Q: The target is the catalytic subunit of bacterial molybdopterin synthase.

Target sequence: MSPPPPNEPSDEDRPEPYCRLYDSPLSLQEVIDQVSGPDHPGQGAVATFTGIVRDHNLGKAVTRLEYQAYPKMVLSTLGKIIRGIEADIPGARVAITHREGVLGVGDLAVVIAASAPHRAEAFEACRRAIEELKREVPIWKKEVSPEGEEWLGMRP

Starting minibinder sequence: MIEFEEIIKRLLGNVKVSKPALEFEAGDKRIFIFDVEITDGKTYFVVFELDKKDRLLSVRVWEDDDNQ

The predicted pose of the binder on its target:
């Protein structure tokens, strides 16, 4: 007879943060799968955020976005955000993917999934993740319109 | 001329400074990102923003919080 599985992972056994930077289309299901399902049996709720490229910003038409980033730095920052949230919110797990390169209208720029035993913690973890990402992640964005190009600075 | 190595050493101490890991122009700014490893194996990222006349607009430092 095999021993029963461990009841709770220790901080030393916690998996590394799941965060990825892609130059191809993002997948919501990929990110959800990192924080829910059979490998996460105690998680009773998942909250998600998707950032979508709009056809309009600050009164101007938008035809595409271009991101510039140093991937190692972005992933380091994303990992720090995830670790901080998981440390502060009991039972929370967070996964984040962000797009790099060239995006068109309707493309997903960012996908976040946060799970927790209960919905309040899942929503809070997800909200913190996107707020901290927008504040801290070093990605520069250029918006392209029929009228020209405009760099918006560090705007992930 | 901006002396990136001198500024980085003032901020981080005894470090070896190589060429920027990334450099690009963003409108009227030039961006330089350095990936700096100090002697205990910890990494810092240093981001410089310059204007078109190479005057320093800002310097920001991030610590790489790796999984140590």
């Amino acid at each position: 007879m095999s021993p029963p599985p461990p009841n709770e992972p220790s901080d030393e056994d916690r998996p590394e943060p799941y965060c990825r930077l892609y130059d191809s289309p993002l997948s919501l299901q990929e990110v959800i799968d990192q924080v829910s399902g059979p490998d996460h049996p105690g998680q009773g709720a998942v909250a998600t955020f998707t950032g979508i490229v709009r056809d309009h910003n600050l009164g101007k038409a938008v035809t595409r976005l271009e991101y510039q980033a140093y991937p190692k730095m972005v992933l380091s920052t994303l990992g720090k955000i995830i670790r901080g949230i998981e440390a502060d919110i009991p039972g929370a797990r967070v996964a984040i993917t962000h797009r790099e390169g060239v995006l068109g209208v309707g493309d997903l720029a960012v996908v976040i999934a946060a799970s927790a035993p209960h919905r309040a913690e899942a929503f809070e973890a997800c909200r913190r993740a996107i707020e901290e990402l927008k504040r801290e992640v070093p990605i520069w964005k250029k918006e392209v319109s029929p009228e020209g190009e405009e760099w918006l600075g560090m705007r992930p | 001329m901006i002396e990136f190595e001198e500024i980085i050493k003032r901020l981080l101490g005894n470090v070896k400074v190589s060429k920027p890991a990334l450099e690009f122009e963003a409108g009227d700014k030039r961006i330089f990102i350095f990936d700096v490893e100090i002697t205990d194996g910890k990494t810092y990222f240093v981001v410089f923003e310059l204007d078109k006349k190479d005057r320093l607009l800002s310097v920001r430092v991030w610590e790489d919080d790796d999984n140590q």

All structures and binding effects here are computed, not measured.

The first design makes the binder replacements A21F and N67S. A21 rests against target Y70, while N67 has no steady contact. What happens?

A: Predicted affinity falls sharply, and no reliable binding arrangement emerges. Phenylalanine may be too bulky beside target Y70, though its effect cannot be separated from that of N67S.

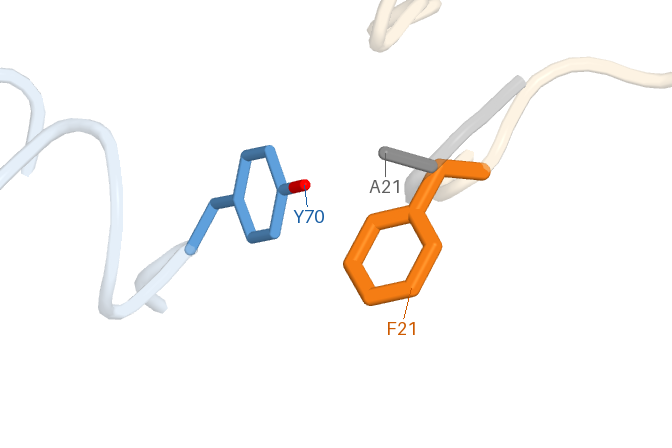
A21F beside target Y70, with the old side chain gray, the new one orange and target residues blue. Dashes in these pictures mark polar contacts in a single prediction; the text goes by what most predictions agree on, which may be fewer bonds.

Q: What about E25K, D35E and D64L? E25 grazes target W151. D35 packs against and hydrogen-bonds to target Y70 and forms a salt bridge with K72, while D64 hydrogen-bonds to target S76.

A: Together they are computed to be highly unfavorable. K25 still grazes the target, and E35 keeps the polar bonds but loses the Y70 packing. L64 trades its hydrogen bond for contact with target K72. The short aspartates may fit these polar partners better.

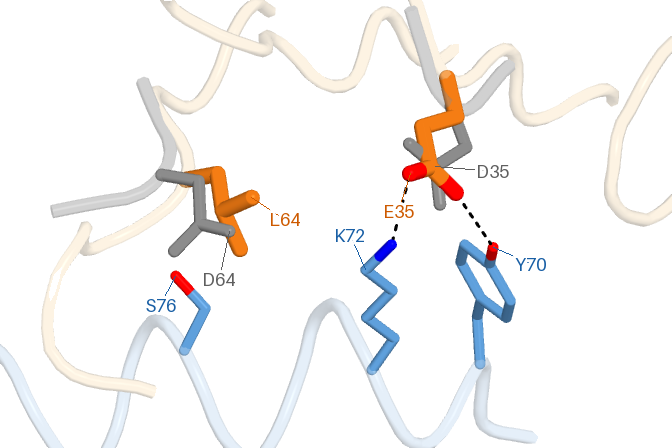
D35E and D64L with target Y70, K72 and S76.

Q: Next come A21V, beside target Y70, and F45K. F45, on the binder's third strand, lies against target Y70, K72, M73 and S76.

A: This design underperforms badly in silico, and its placement becomes uncertain. Lysine probably suits this largely nonpolar patch poorly, especially near the positive target K72, but valine may contribute too.

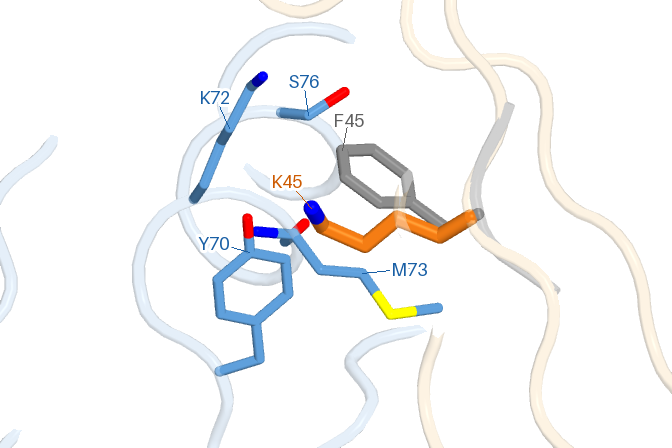
F45K, laid onto the starting design's pose, with target Y70, K72, M73 and S76.

Q: How do F24T and D65W fare? F24, on the first strand, contacts target Q68, W140 and W151, and loop residue D65 touches target K80.

A: They are predicted to destabilize the complex greatly. T24 hydrogen-bonds to target Q68 but leaves both tryptophans. W65 meets target K80 and R83 and makes a backbone hydrogen bond to S76. The lost aromatic packing plausibly outweighs those gains.

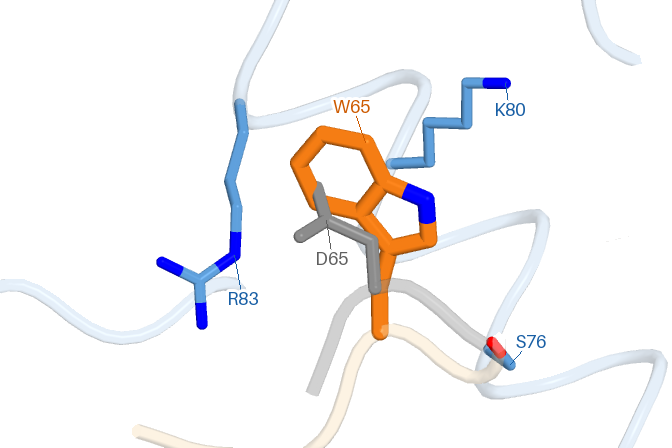
D65W with target S76, K80 and R83.

Q: Suppose the first strand takes L22K, F24Y and E25Q. L22 sits against target A69 and Y70, F24 against Q68 and the two tryptophans, and E25 at the edge of W151.

A: A large loss of affinity is expected, with no dependable pose. Adding charge and a hydroxyl to a nonpolar face could be responsible, though no single replacement can be blamed.

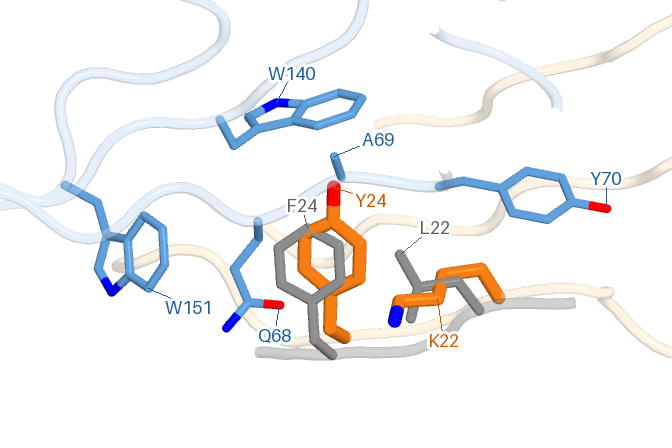
F24Y and L22K with target Q68, A69, Y70, W140 and W151.

Q: And A26K alone, where the alanine touches target W151?

A: Predicted affinity falls. The lysine reaches both W140 and W151 on the target, so lost contacts do not explain the result.

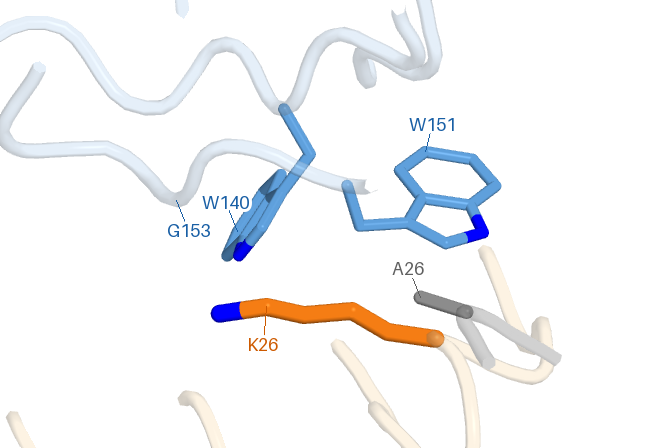
A26K with target W140, W151 and G153.

Q: Another design pairs F45L with E63V. F45 covers target Y70, K72, M73 and S76, and the E63 backbone hydrogen-bonds to target K80.

A: The pair is computed to be strongly unfavorable. L45 keeps target Y70 and M73 but exchanges K72 and S76 for P138 and W140, and V63 loses the backbone bond. Binder A21 and L22 also lose their packing, suggesting that the whole sheet shifts.

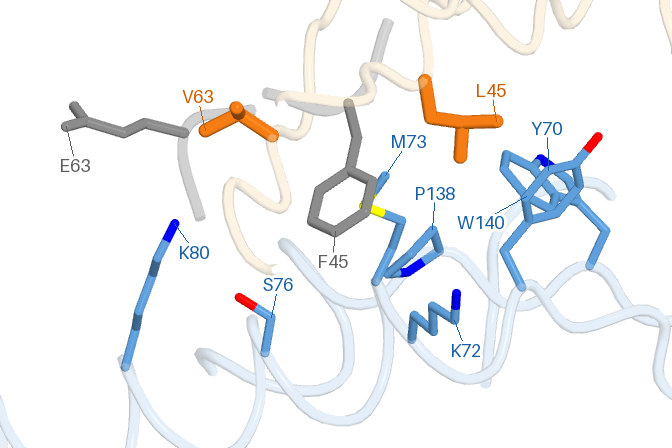
F45L and E63V with target Y70, K72, M73, S76, K80, P138 and W140.

Q: What follows from L22P and D35N? L22 contacts target A69 and Y70, and D35 bonds to target Y70 and K72.

A: Predicted affinity drops steeply, and the binder cannot be placed reliably. Proline can disrupt a strand, and asparagine lacks the charge for a salt bridge, so either could be at fault.

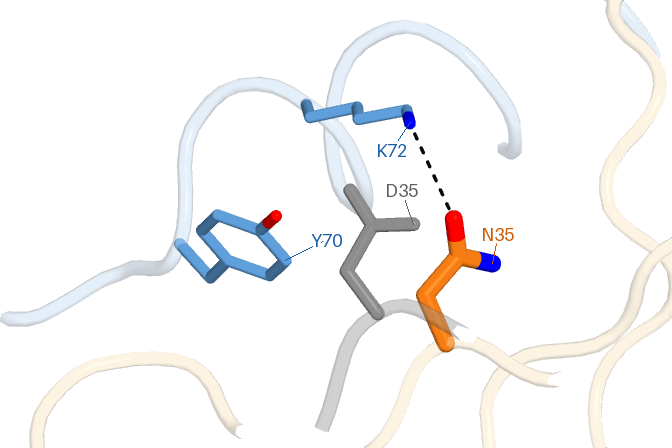
D35N with target Y70 and K72.

Q: Now consider L22Y and D66N. L22 lies on target A69 and Y70, while D66 only brushes target R83.

A: This design outperforms the start in silico and becomes the current lead, carrying both replacements forward. Y22 keeps the packing and adds hydrogen bonds to target Q68 and the A69 backbone. N66 skims target S76 and R83, and binder W62 gains contact with target P138. Tyrosine's combination of ring and hydroxyl offers a plausible explanation, although neither replacement appears alone.

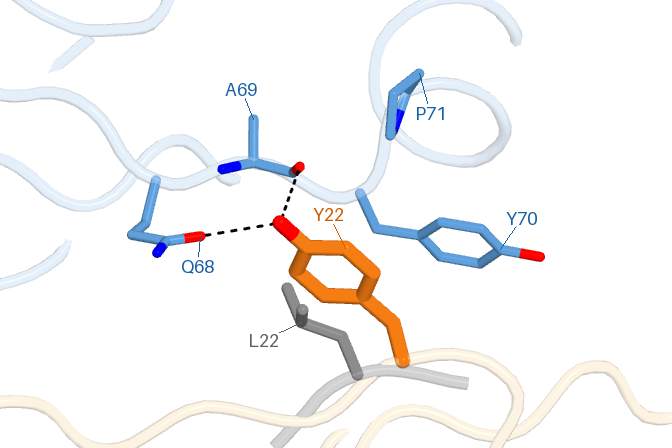
L22Y with target Q68, A69, Y70 and P71.

Q: What does F45L do by itself, removing the ring that meets target Y70, K72, M73 and S76?

A: It is predicted to destabilize the complex severely, leaving no trustworthy pose. Hydrophobic character alone seems insufficient here, and the broad, flat ring probably fills the site as leucine and lysine cannot.

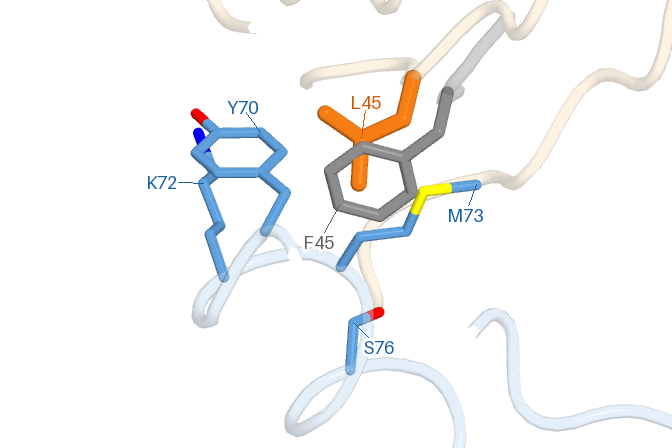
F45L with target Y70, K72, M73 and S76.

Q: Take E25K, W62I and D65Y. E25 grazes target W151. W62 contacts target M73, P138 and M154 and hydrogen-bonds to the E136 backbone. D65 touches target K80 and holds R83 through a salt bridge and a backbone hydrogen bond.

A: Predicted affinity rises, and all three join the current lead. K25 stays peripheral, and I62 retains only target P138. Y65 lies against target K80 and makes a backbone hydrogen bond to S76. A smaller residue at 62 may let the loop settle against the target helix, but the contacts alone do not explain the gain.

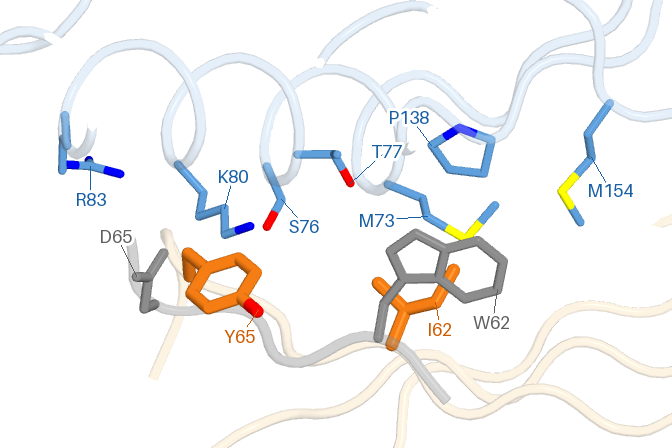
W62I and D65Y with target M73, S76, T77, K80, R83, P138 and M154.

Q: What of K25A and I62P? K25 brushes target W151, and I62 rests on target P138.

A: They are expected to reduce affinity greatly. A25 remains marginal, while P62 leaves target P138 and merely skims M73. Binder D64, Y65 and N66 all lose interactions with target S76, so proline may distort the fourth strand and displace the following loop.

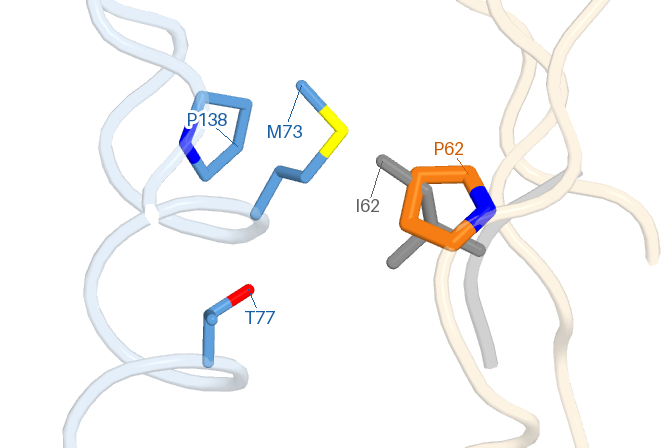
I62P with target M73, T77 and P138.

Q: And E63P, one position along? In the current lead, E63 makes only glancing contact with target S76.

A: This replacement is computed to be favorable and enters the current lead. P63 itself hardly touches target S76, but binder Y65 gains packing against S76 and T77. Proline restricts the backbone, which here may hold the loop in a shape suited to the target helix.

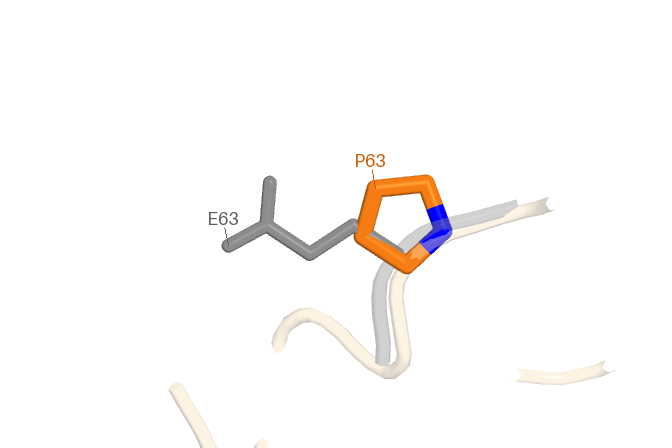
E63P, with no target residue close enough to be drawn.

Q: Next are I33M, D35I and P63Q. I33, on the second strand, contacts target Y70, M73 and W140. D35 bonds to target Y70 and K72, and P63 grazes target S76.

A: The design underperforms by a wide margin in silico, with no settled binding arrangement. Isoleucine cannot make aspartate's polar bonds, and methionine and glutamine add flexibility. Any of these could matter.

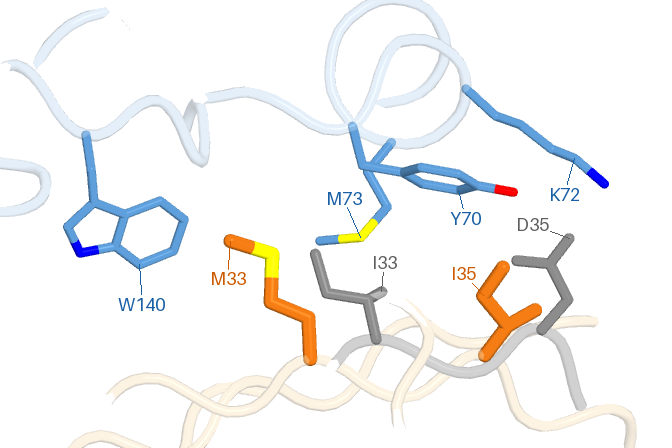
I33M and D35I with target Y70, K72, M73 and W140.

Q: How about A21G and R60Q? A21 touches target Y70, and R60 lies against target M154.

A: Predicted affinity is about the same, so the current lead stays. Both contacts become faint, and binder F45 loses its packing on target S76, suggesting that these interactions contribute little.

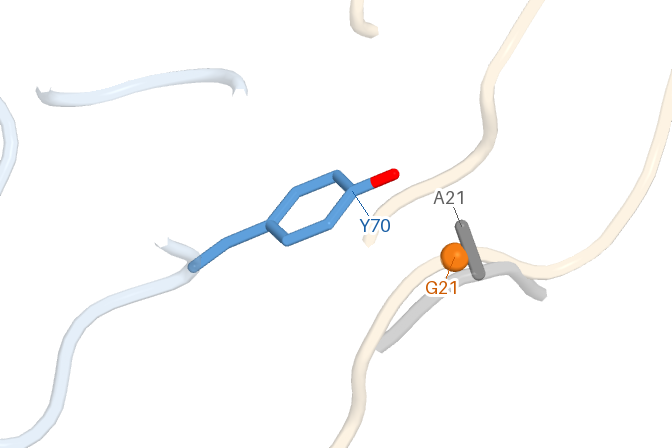
A21G with target Y70.

Q: What if R10E accompanies A26K? R10, in the binder's helix, has no steady target contact, and A26 touches target W151.

A: The pair is computed to be roughly neutral and is not kept. E10 makes no steady contact either, and K26 maintains the packing on target W151. The earlier penalty for A26K may depend on the surrounding sequence.

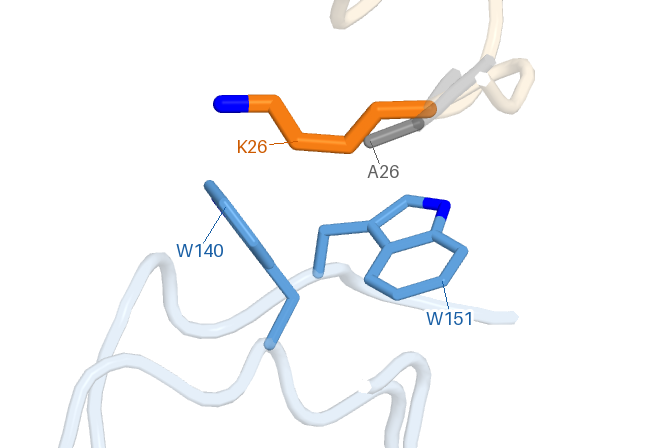
A26K with target W140 and W151.

Q: And A26K with Y65F? A26 meets target W151. Y65 lies along target S76, T77 and K80, with backbone hydrogen bonds to S76 and R83.

A: The design matches the current lead in silico without displacing it. Both new residues preserve those contacts, so the tyrosine hydroxyl at 65 appears dispensable.

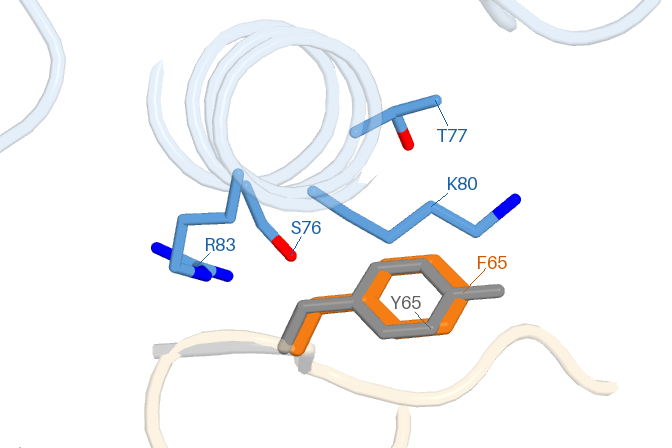
Y65F with target S76, T77, K80 and R83.

Q: Another design combines A21G, A26K and K29N. The alanines touch target Y70 and W151 respectively, and K29 has no lasting contact.

A: Little change in affinity is expected, and none is adopted. G21 scarcely reaches target Y70, K26 keeps W151, and N29 stays uninvolved. Binder F45 again loses target S76, apparently at little cost.

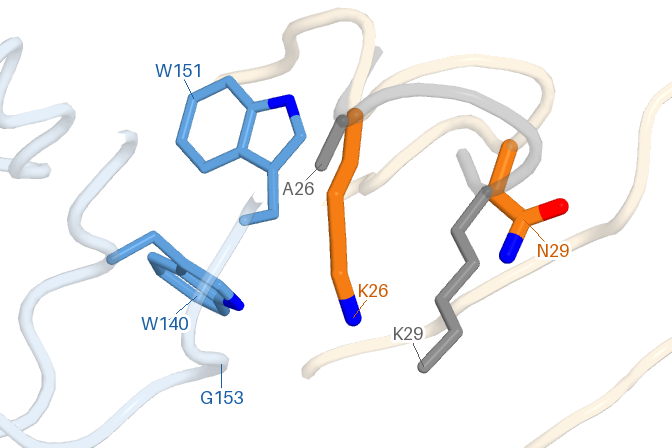
A26K and K29N with target W140, W151 and G153.

Q: What about E6R, A26K and R60Q? Helix residue E6 has no steady contact, A26 touches target W151, and R60 touches target M154.

A: Predicted affinity holds about level, leaving the current lead in place. R6 gains no steady contact, K26 stays on target W151, and Q60 just brushes M154. These positions seem tolerant in this background.

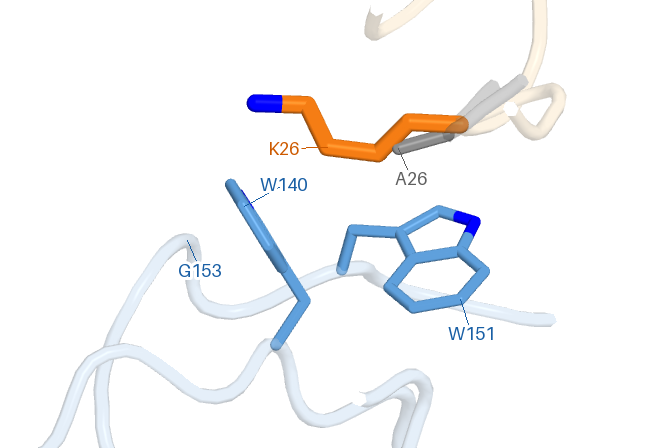
A26K with target W140, W151 and G153.

Q: Which design is best overall?

A: The one carrying L22Y, E25K, W62I, E63P, D65Y and D66N. It far outperforms the start in silico, and its interface is predicted with confidence.

Final sequence: MIEFEEIIKRLLGNVKVSKPAYEFKAGDKRIFIFDVEITDGKTYFVVFELDKKDRLLSVRVIPDYNNQ

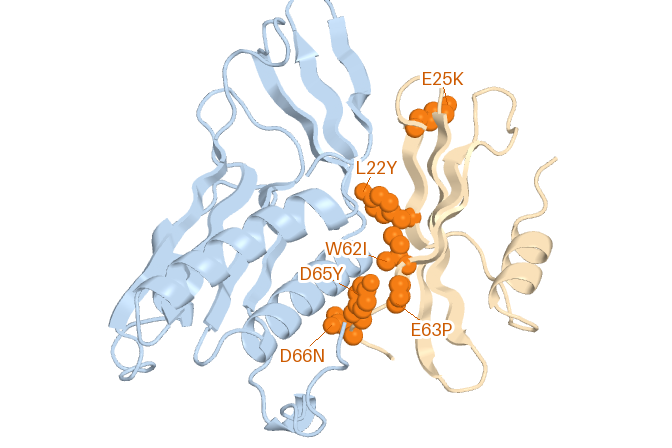
The whole final complex, with the target pale blue, the binder pale orange and side chains that differ from the start as orange spheres.

Q: What does this target want from a binder?

A: The predictions favor a nonpolar sheet face, with binder F24, I31, I33, F45 and V47 covering target Y70, M73 and W140. The case for phenylalanine is clearest at 45, where even leucine alone is very costly. Combined replacements also point to phenylalanine at 24, a small residue at 21, a tyrosine at 22 that both packs and hydrogen-bonds, and aspartate at 35 facing target Y70 and K72.

Toward the target helix, they favor binder isoleucine at 62, proline at 63, a hydrogen-bonding side chain at 64 for target S76, and tyrosine or phenylalanine at 65 along target S76, T77 and K80. Designs with lysine at binder position 22 or 45, or proline at 22 or 62, are all predicted to fare much worse. Those replacements always come with others, but they are the ones to avoid, along with losing the ring at 45.